Biochemist: The target is peptide methionine sulfoxide reductase MsrA 2 from Rhizobium meliloti: MLRLLFGFLVTCFLLLPARAAEPQYAIFAGGCFWCVESDFDAVPGVLETISGYAGGKSANPTYEDYAKGGHREVVRVKFDPDRVSYAELVGVLFRTTDPTDGDGQFCDRGFAYTTAIHALNERQAMDAKAEKIKAEAELGRPIVTPVEGAAKFWPAEDYHQDFGKRNPIRYWYYRNGCGRNRTVEKLWGDRAYAGVSH

The starting nanobody is: EVQLVESGGGLVQPGGSLRLSCAASGFILFIYWMSWVRQAPGKGLEWIGRINRVGSTYYNPSLQSLVTISRDNSKNTLYLQMNSLRAEDTATYYCARSLGPLLSYLDYWGQGTTVTVSS

In silico complex, binder last:
């Protein structure tokens, strides 16, 4: 008489959670990085902003010498692609700046304060160019913001980071005195600051 | 109307000291990069130094040991302290507003104040 031992193998299905998309990065120049940082911090789906320098040839730029090195002021934006797209962030850049100004932004003049998109890959370059065409059509004027290739990002000094939060009175005087909001509102009308919360 | 008014110049002996003042009106001084510049008789402009928006100062290396730039934001006034003055420091001294970190964007200048260093 053969004794059949029925061993029940309990198969544990390991239910792996659905993976959230990995955070992505974008690098934008929109004039003074205090203002660019503050605006992108108020975009839902932005996880982190770091003010810095990019696009020049010099290494280890500082607030004293970045402009001599050919750098712009930039902000590196870390974002959750499930909450905000790169194309939407490009749209925010255009609608928070004067992208028709090739010599600076607002009261800040020179190459270091010009708008630019530092696309980190071909998909970003394609999306940025498409958004530029849409923004030109909406505005009815040429947008001079270049879509440039990847550039090394150099973080700015700690005292620049979160400047608007850390120095709200000085930041308000700067932003208001430089006329950023009023100029953007005159240029973009009802679309000014679209995608920026509050 | 934007104005910059320098004062505190005059005759001083070699080895002496002066503090120059620059009263700003029509704008908030700390919004901008501010510079001191001088012109000796028959010479070109020489940059002395600047103070940036966060209050950090940077100097011409040849003058760094002789000068100190400061500001008083409550008085909207920029200062230049000069020490150990020499005959070659005889010049007209200007304060200037910059719209950017490069000297090519100095948009407003004061009338200047004259410093004469003579024994």
């Amino acid at each position: 008489m053969l004794r059949l031992l029925f061993g029940f193998l309990v198969t544990c299905f390991l239910l792996l959670p659905a993976r959230a998309a990995e955070p992505q990065y974008a690098i934008f120049a929109g004039g003074c990085f205090w203002c660019v940082e503050s605006d992108f911090d108020a975009v839902p789906g932005v996880l982190e902003t770091i003010s810095g320098y990019a696009g020049g040839k010099s290494a280890n730029p500082t607030y004293e010498d970045y402009a001599k090195g050919g750098h712009r002021e930039v902000v590196r934006v870390k974002f959750d692609p499930d909450r905000v797209s790169y194309a939407e962030l490009v749209g925010v850049l255009f609608r928070t700046t004067d992208p028709t100004d090739g010599d600076g932004q607002f009261c800040d003049r020179g190459f270091a304060y010009t708008t630019a998109i530092h696309a980190l890959n071909e998909r970003q370059a394609m999306d940025a160019k498409a958004e530029k065409i849409k923004a030109e059509a909406e505005l009815g004027r040429p947008i001079v913001t270049p879509v440039e290739g990847a550039a090394k990002f150099w973080p700015a000094e700690d005292y620049h980071q979160d400047f608007g939060k850390r120095n709200p009175i000085r930041y308000w005087y700067y932003r208001n005195g430089c006329g950023r909001n009023r100029t953007v509102e005159k240029l973009w009308g009802d679309r000014a600051y679209a995608g920026v919360s509050h | 109307e934007v104005q910059l008014v320098e004062s505190g110049g005059g005759l001083v002996q070699p080895g002496g000291s002066l503090r120059l003042s620059c009263a700003a009106s029509g704008f908030i001084l700390f919004i901008y990069w501010m510079s001191w510049v001088r012109q000796a008789p028959g010479k070109g402009l020489e940059w002395i130094g600047r103070i940036n928006r966060v209050g950090s100062t940077y100097y011409n290396p040849s003058l760094q040991s002789l000068v100190t730039i400061s500001r008083d934001n409550s008085k909207n006034t920029l200062y230049l302290q000069m020490n150990s003055l020499r005959a070659e420091d005889t010049a007209t001294y200007y304060c200037a507003r910059s719209l950017g970190p490069l000297l090519s964007y100095l948009d407003y200048w004061g009338q200047g104040t004259t410093v004469t260093v003579s024994s």

Structural biologist: Every structure and outcome here comes from computation, with nothing measured at the bench.

Biochemist: Numbering straight along each chain, what does Y105G in the binder's CDR3 do?

Structural biologist: Predicted affinity is essentially unchanged, so the starting sequence remains the working design. The tyrosine rests against target R109 and G110, while glycine makes no lasting contact, and binder P101 picks up target Y66. The ring seems dispensable.

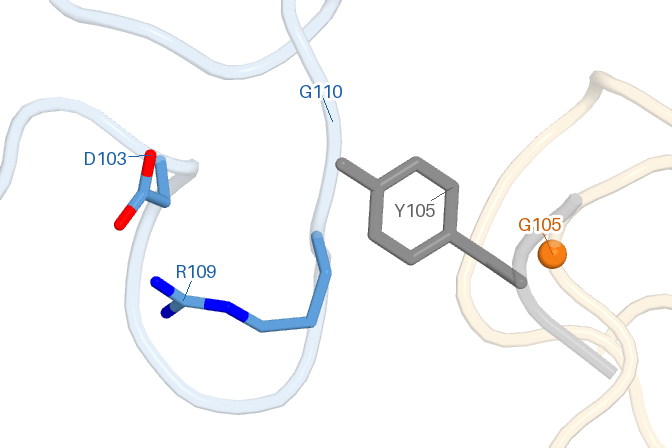
Y105G near target D103, R109 and G110, with the old side chain gray, the new one orange and target residues blue. Here and below, any dashes link polar atoms that lie close in one sampled model; the description keeps to bonds found in a majority of the models.

Biochemist: What about F30Y in CDR1?

Structural biologist: It is predicted to impair binding severely. F30 lies against target R170 and Y173, both helical residues. Tyrosine adds only a hydroxyl, which may be hard to accommodate there, but this candidate cannot be placed reliably on the target, so the cause is uncertain.

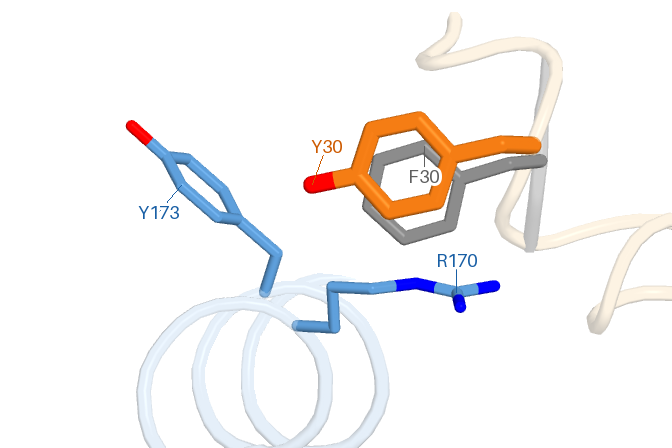
F30Y laid onto the earlier pose, beside target R170 and Y173.

Biochemist: And V54I+L99G, in CDR2 and CDR3?

Structural biologist: The pair is predicted to improve binding and becomes the working design. Isoleucine keeps valine's contacts with target W34 and Y159 and also reaches Y63 and H160, plausibly filling this aromatic patch better. G99 gives up leucine's packing against target R109 but keeps their backbone-to-backbone hydrogen bond, which needs no side chain. Neither substitution can be credited alone.

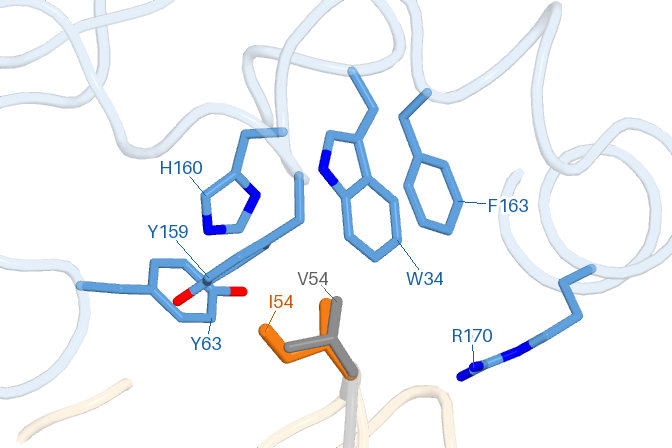
V54I among target W34, Y63, Y159 and H160.

Biochemist: How does Y32R+P101A, in CDR1 and CDR3, fare?

Structural biologist: Predicted affinity is lower, so neither is kept. Like the tyrosine, R32 touches target C107, and it adds a hydrogen bond to that residue's backbone. A101 keeps proline's contact with target Y113 and touches Y66, but loses A67. Losing proline's rigidity may outweigh the new bond, though either substitution could be responsible.

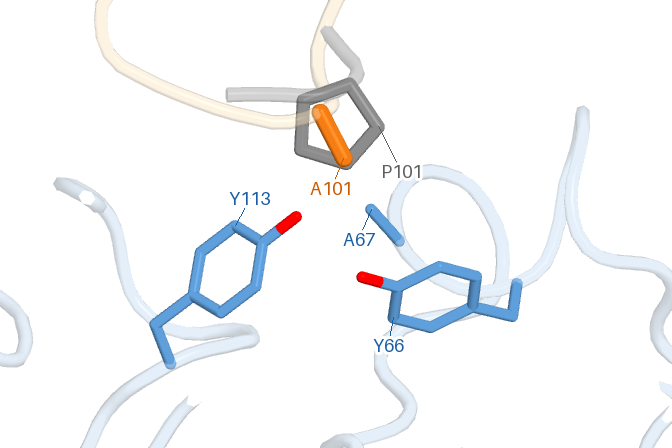
P101A beside target Y66, A67 and Y113.

Biochemist: What happens with Y58N+S98A, in CDR2 and CDR3?

Structural biologist: This candidate is predicted to stabilize the complex, and both substitutions join the working design. Binder residue 58 only grazes target E64 before and after, and residue 98 has no persistent target contact as serine or alanine. The contacts don't explain the gain.

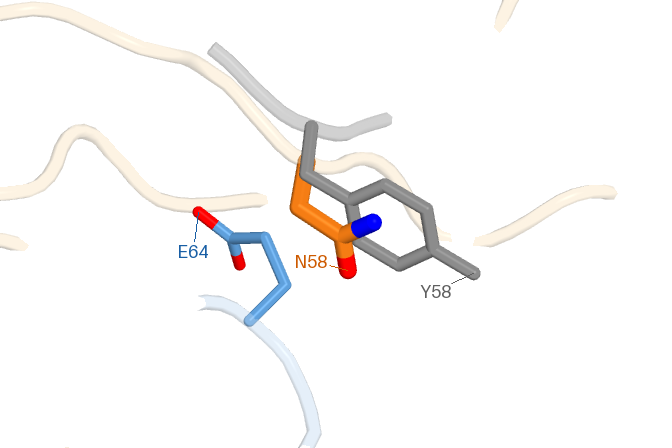
Y58N near target E64.

Biochemist: And I31V+R53A, in CDR1 and CDR2?

Structural biologist: Predicted affinity is far lower, with no trustworthy placement of the binder. In the working design, I31 sits against target Y174 and G177. Binder R53 lies against target W34 and Y174, forms a salt bridge with D108, and hydrogen-bonds to Y113, Y174 and, through its own backbone, R170. Alanine cannot supply that side-chain network, which is the likely cause, although shortening I31 may contribute.

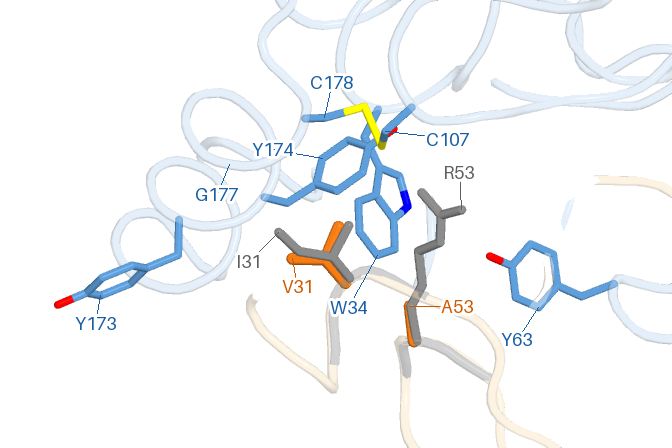
I31V+R53A laid onto the earlier pose, near target W34, Y174 and G177.

Biochemist: What does T57A in CDR2 do?

Structural biologist: It leaves predicted binding about the same and isn't carried forward. Neither threonine nor alanine steadily touches the target, which may explain the indifference. Binder W33 gains a contact with target E64, without evident benefit.

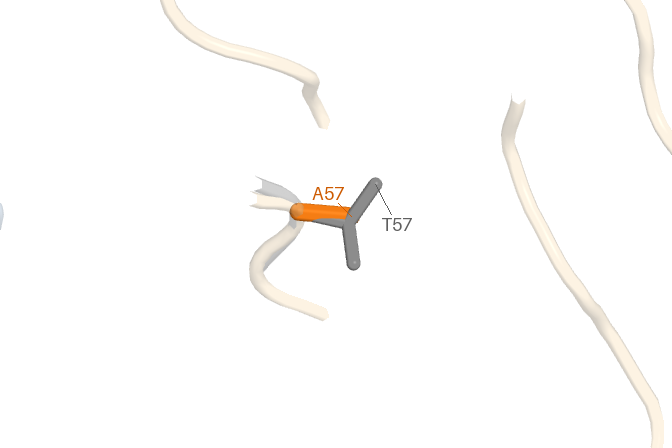
T57A, with no target residue close enough to draw.

Biochemist: And N52Y, in the same loop?

Structural biologist: It is predicted to destabilize the complex greatly. N52 touches target Y63 and hydrogen-bonds to E64. Tyrosine contacts both and bonds to the E64 backbone, while binder S56 also gains a bond to E64. However, binder W33 loses Y63, and binder R50 loses its salt bridge and hydrogen bond with E64. The bulky ring appears to make its contacts at its neighbors' expense.

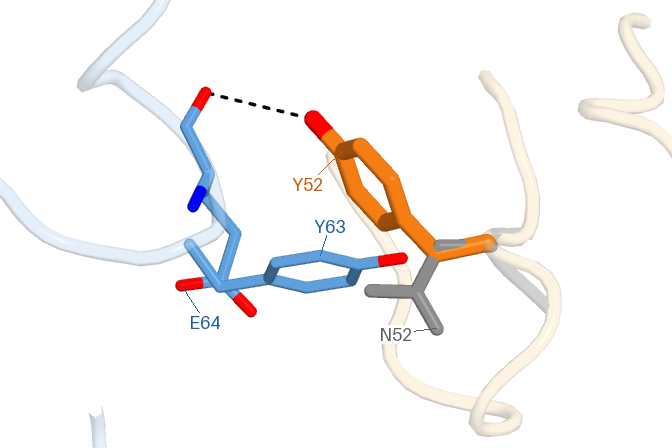
N52Y beside target Y63 and E64.

Biochemist: How about G99Y+G100A in CDR3?

Structural biologist: Together they are predicted to diminish binding sharply. G99 makes the backbone hydrogen bond with target R109, and G100 brushes target R109 and Y113. The candidate has no dependable bound arrangement to compare. Glycine permits close approaches and unusual backbone angles, which this loop may need. Since leucine at 99 made the same bond, though, glycine isn't obligatory there.

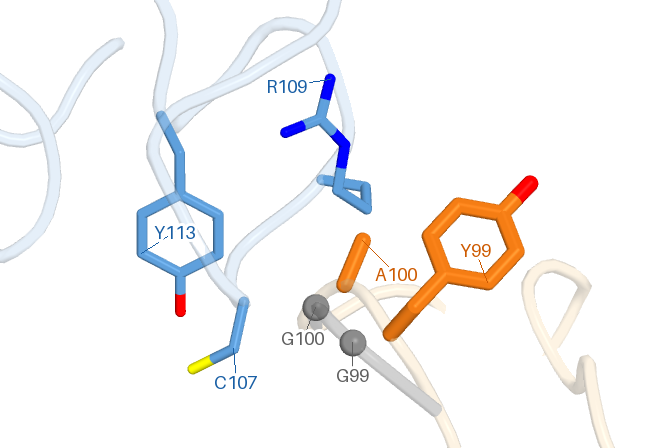
G99Y+G100A near target C107, R109 and Y113.

Biochemist: What does Y105D in CDR3 give?

Structural biologist: It is predicted to boost binding and enters the working design. The tyrosine's contact with target G110 goes, and aspartate finds no steady partner. Elsewhere, binder W33 and N58 settle against target E64 and binder P101 reaches target A112, while binder N52 loses its hydrogen bond to E64. Glycine here was neutral in the starting design, so ring removal alone seems insufficient. The negative charge might suit nearby target R109, but no salt bridge appears.

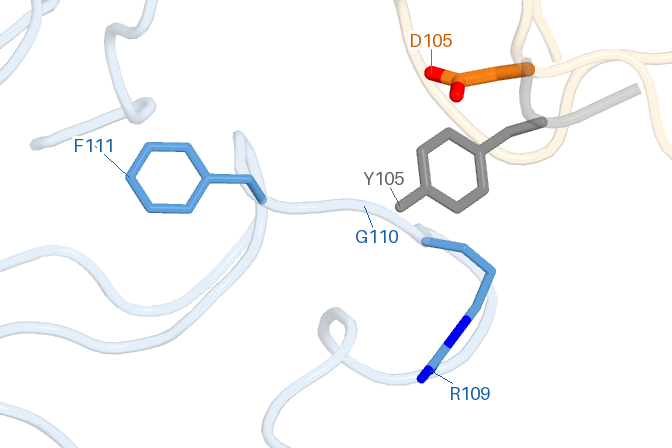
Y105D near target R109, G110 and F111.

Biochemist: And W33L in CDR1?

Structural biologist: Predicted affinity is much lower. Tryptophan spans target Y63 and E64, whereas leucine holds neither, and binder P101 also loses target Y66 and A112. Leucine is hydrophobic too, but apparently lacks the reach and broad face this site needs.

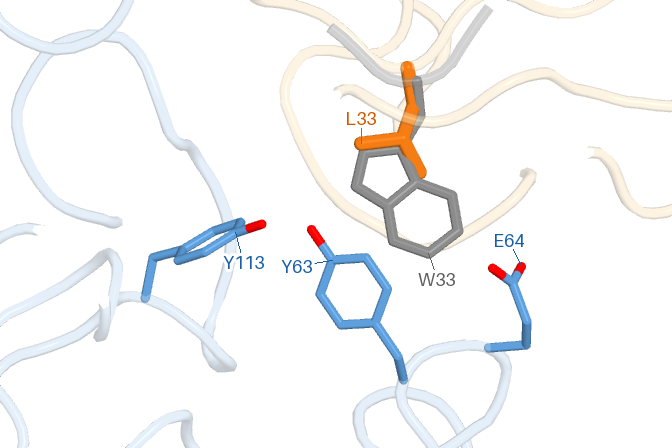
W33L beside target Y63, E64 and Y113.

Biochemist: What about I31Y+N52L, in CDR1 and CDR2?

Structural biologist: That pair is predicted to impair binding heavily, and no convincing complex emerges. A large ring replaces I31 against target Y174 and G177, where space along the helix may be tight. Leucine replaces the polar amide of N52 beside target Y63. Either could be at fault.

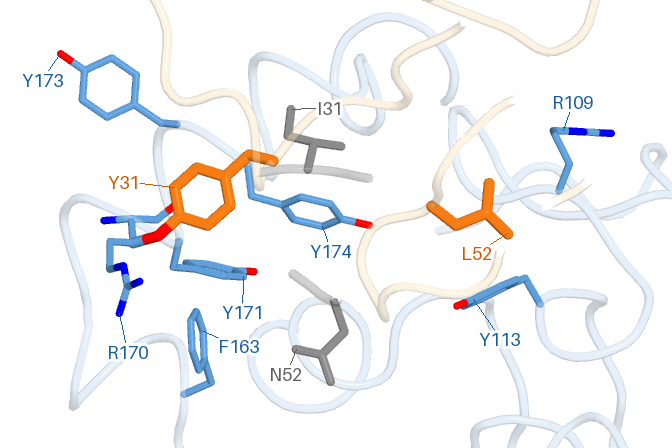
I31Y+N52L with target R170, Y173 and Y174 among the residues drawn.

Biochemist: And N52W+R53Y, both in CDR2?

Structural biologist: They are predicted to destabilize the complex severely, leaving the binder's position unresolved. Tryptophan beside target Y63 may repeat the crowding suggested by N52Y, and tyrosine cannot replace the salt bridge from R53 to target D108. Their shares can't be separated.

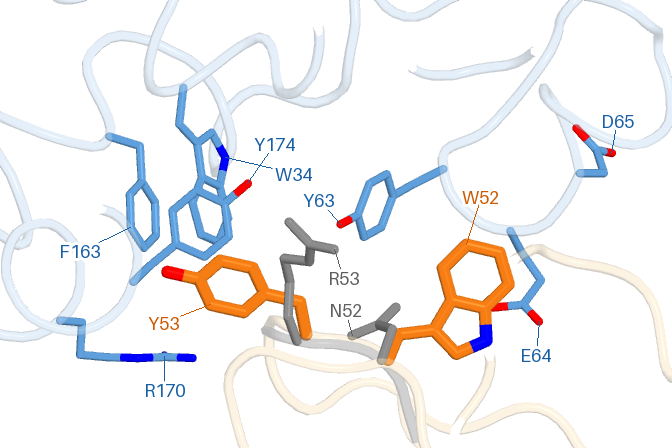
N52W+R53Y laid onto the earlier pose, near target W34, Y63, E64 and Y174.

Biochemist: What does R53H do by itself?

Structural biologist: It is predicted to diminish binding drastically. The arginine's network around target W34, D108, Y113 and Y174 disappears, the binder shifts, and histidine merely skims target H198. Shorter and mostly uncharged, histidine probably cannot bridge those partners. This candidate isolates the importance of R53.

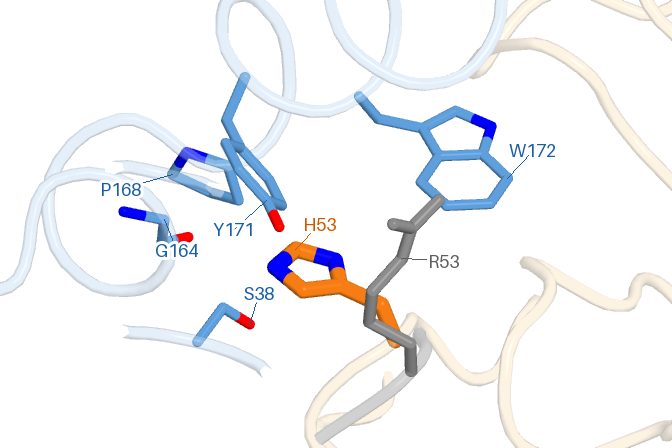
R53H with the old binder laid onto the new pose, near target P168, Y171 and W172.

Biochemist: How does I54N+L102E, in CDR2 and CDR3, fare?

Structural biologist: Its predicted affinity is far lower than the working design's. N54 keeps target Y63 and Y159 but loses W34. E102 retains leucine's contacts with target A67 and K68 and adds a hydrogen bond to the K68 backbone. Binder I28, F30 and S56 gain contacts, but R53 loses target W34, and target E64 loses its contact with binder W33 and its salt bridge with binder R50. A polar residue in the aromatic patch may unsettle the interface, though L102E could share the blame.

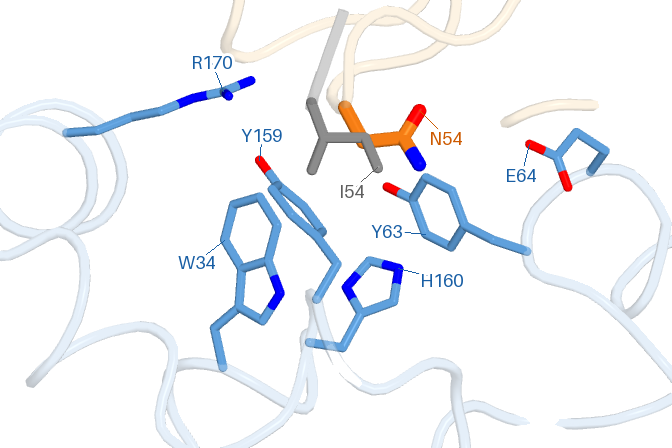
I54N among target W34, Y63, E64 and Y159.

Biochemist: Which design comes out best overall?

Structural biologist: The one carrying V54I+Y58N+S98A+L99G+Y105D. Its predicted affinity is far higher than the starting design's, and its interface is modelled with confidence.

Its sequence is: EVQLVESGGGLVQPGGSLRLSCAASGFILFIYWMSWVRQAPGKGLEWIGRINRIGSTNYNPSLQSLVTISRDNSKNTLYLQMNSLRAEDTATYYCARAGGPLLSDLDYWGQGTTVTVSS

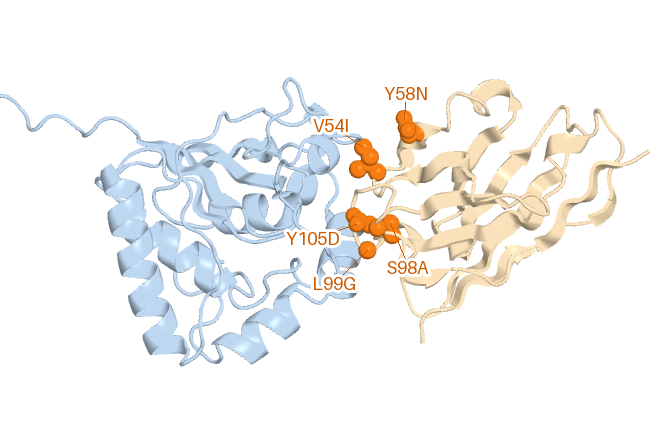
The final complex, with the target pale blue, the binder pale orange and side chains that differ from the start as orange spheres.

Biochemist: So what does this target want from a binder?

Structural biologist: The predictions favor arginine at binder position 53, long and charged enough to pair with target D108 while engaging W34, Y113 and Y174. Around target Y63 and E64, they favor a broad tryptophan at binder position 33, a compact asparagine at 52 and an undisturbed salt bridge from R50. Against the target helix bearing Y173 and Y174, they prefer phenylalanine to tyrosine at binder position 30.

Paired substitutions give less certain support for the binder's hydrophobic I31 and I54, its rigid P101, and glycines at 99 and 100, where the backbone meets target R109. Binder N58 with A98, and D105, are favored for reasons the contacts leave unclear.

The predictions argue against bulk at binder position 52, shrinking W33 or replacing R53, and more tentatively against a polar residue at 54. Candidates that gain a hydrogen bond can still have lower predicted affinity, so weigh each new contact against what its neighbors lose.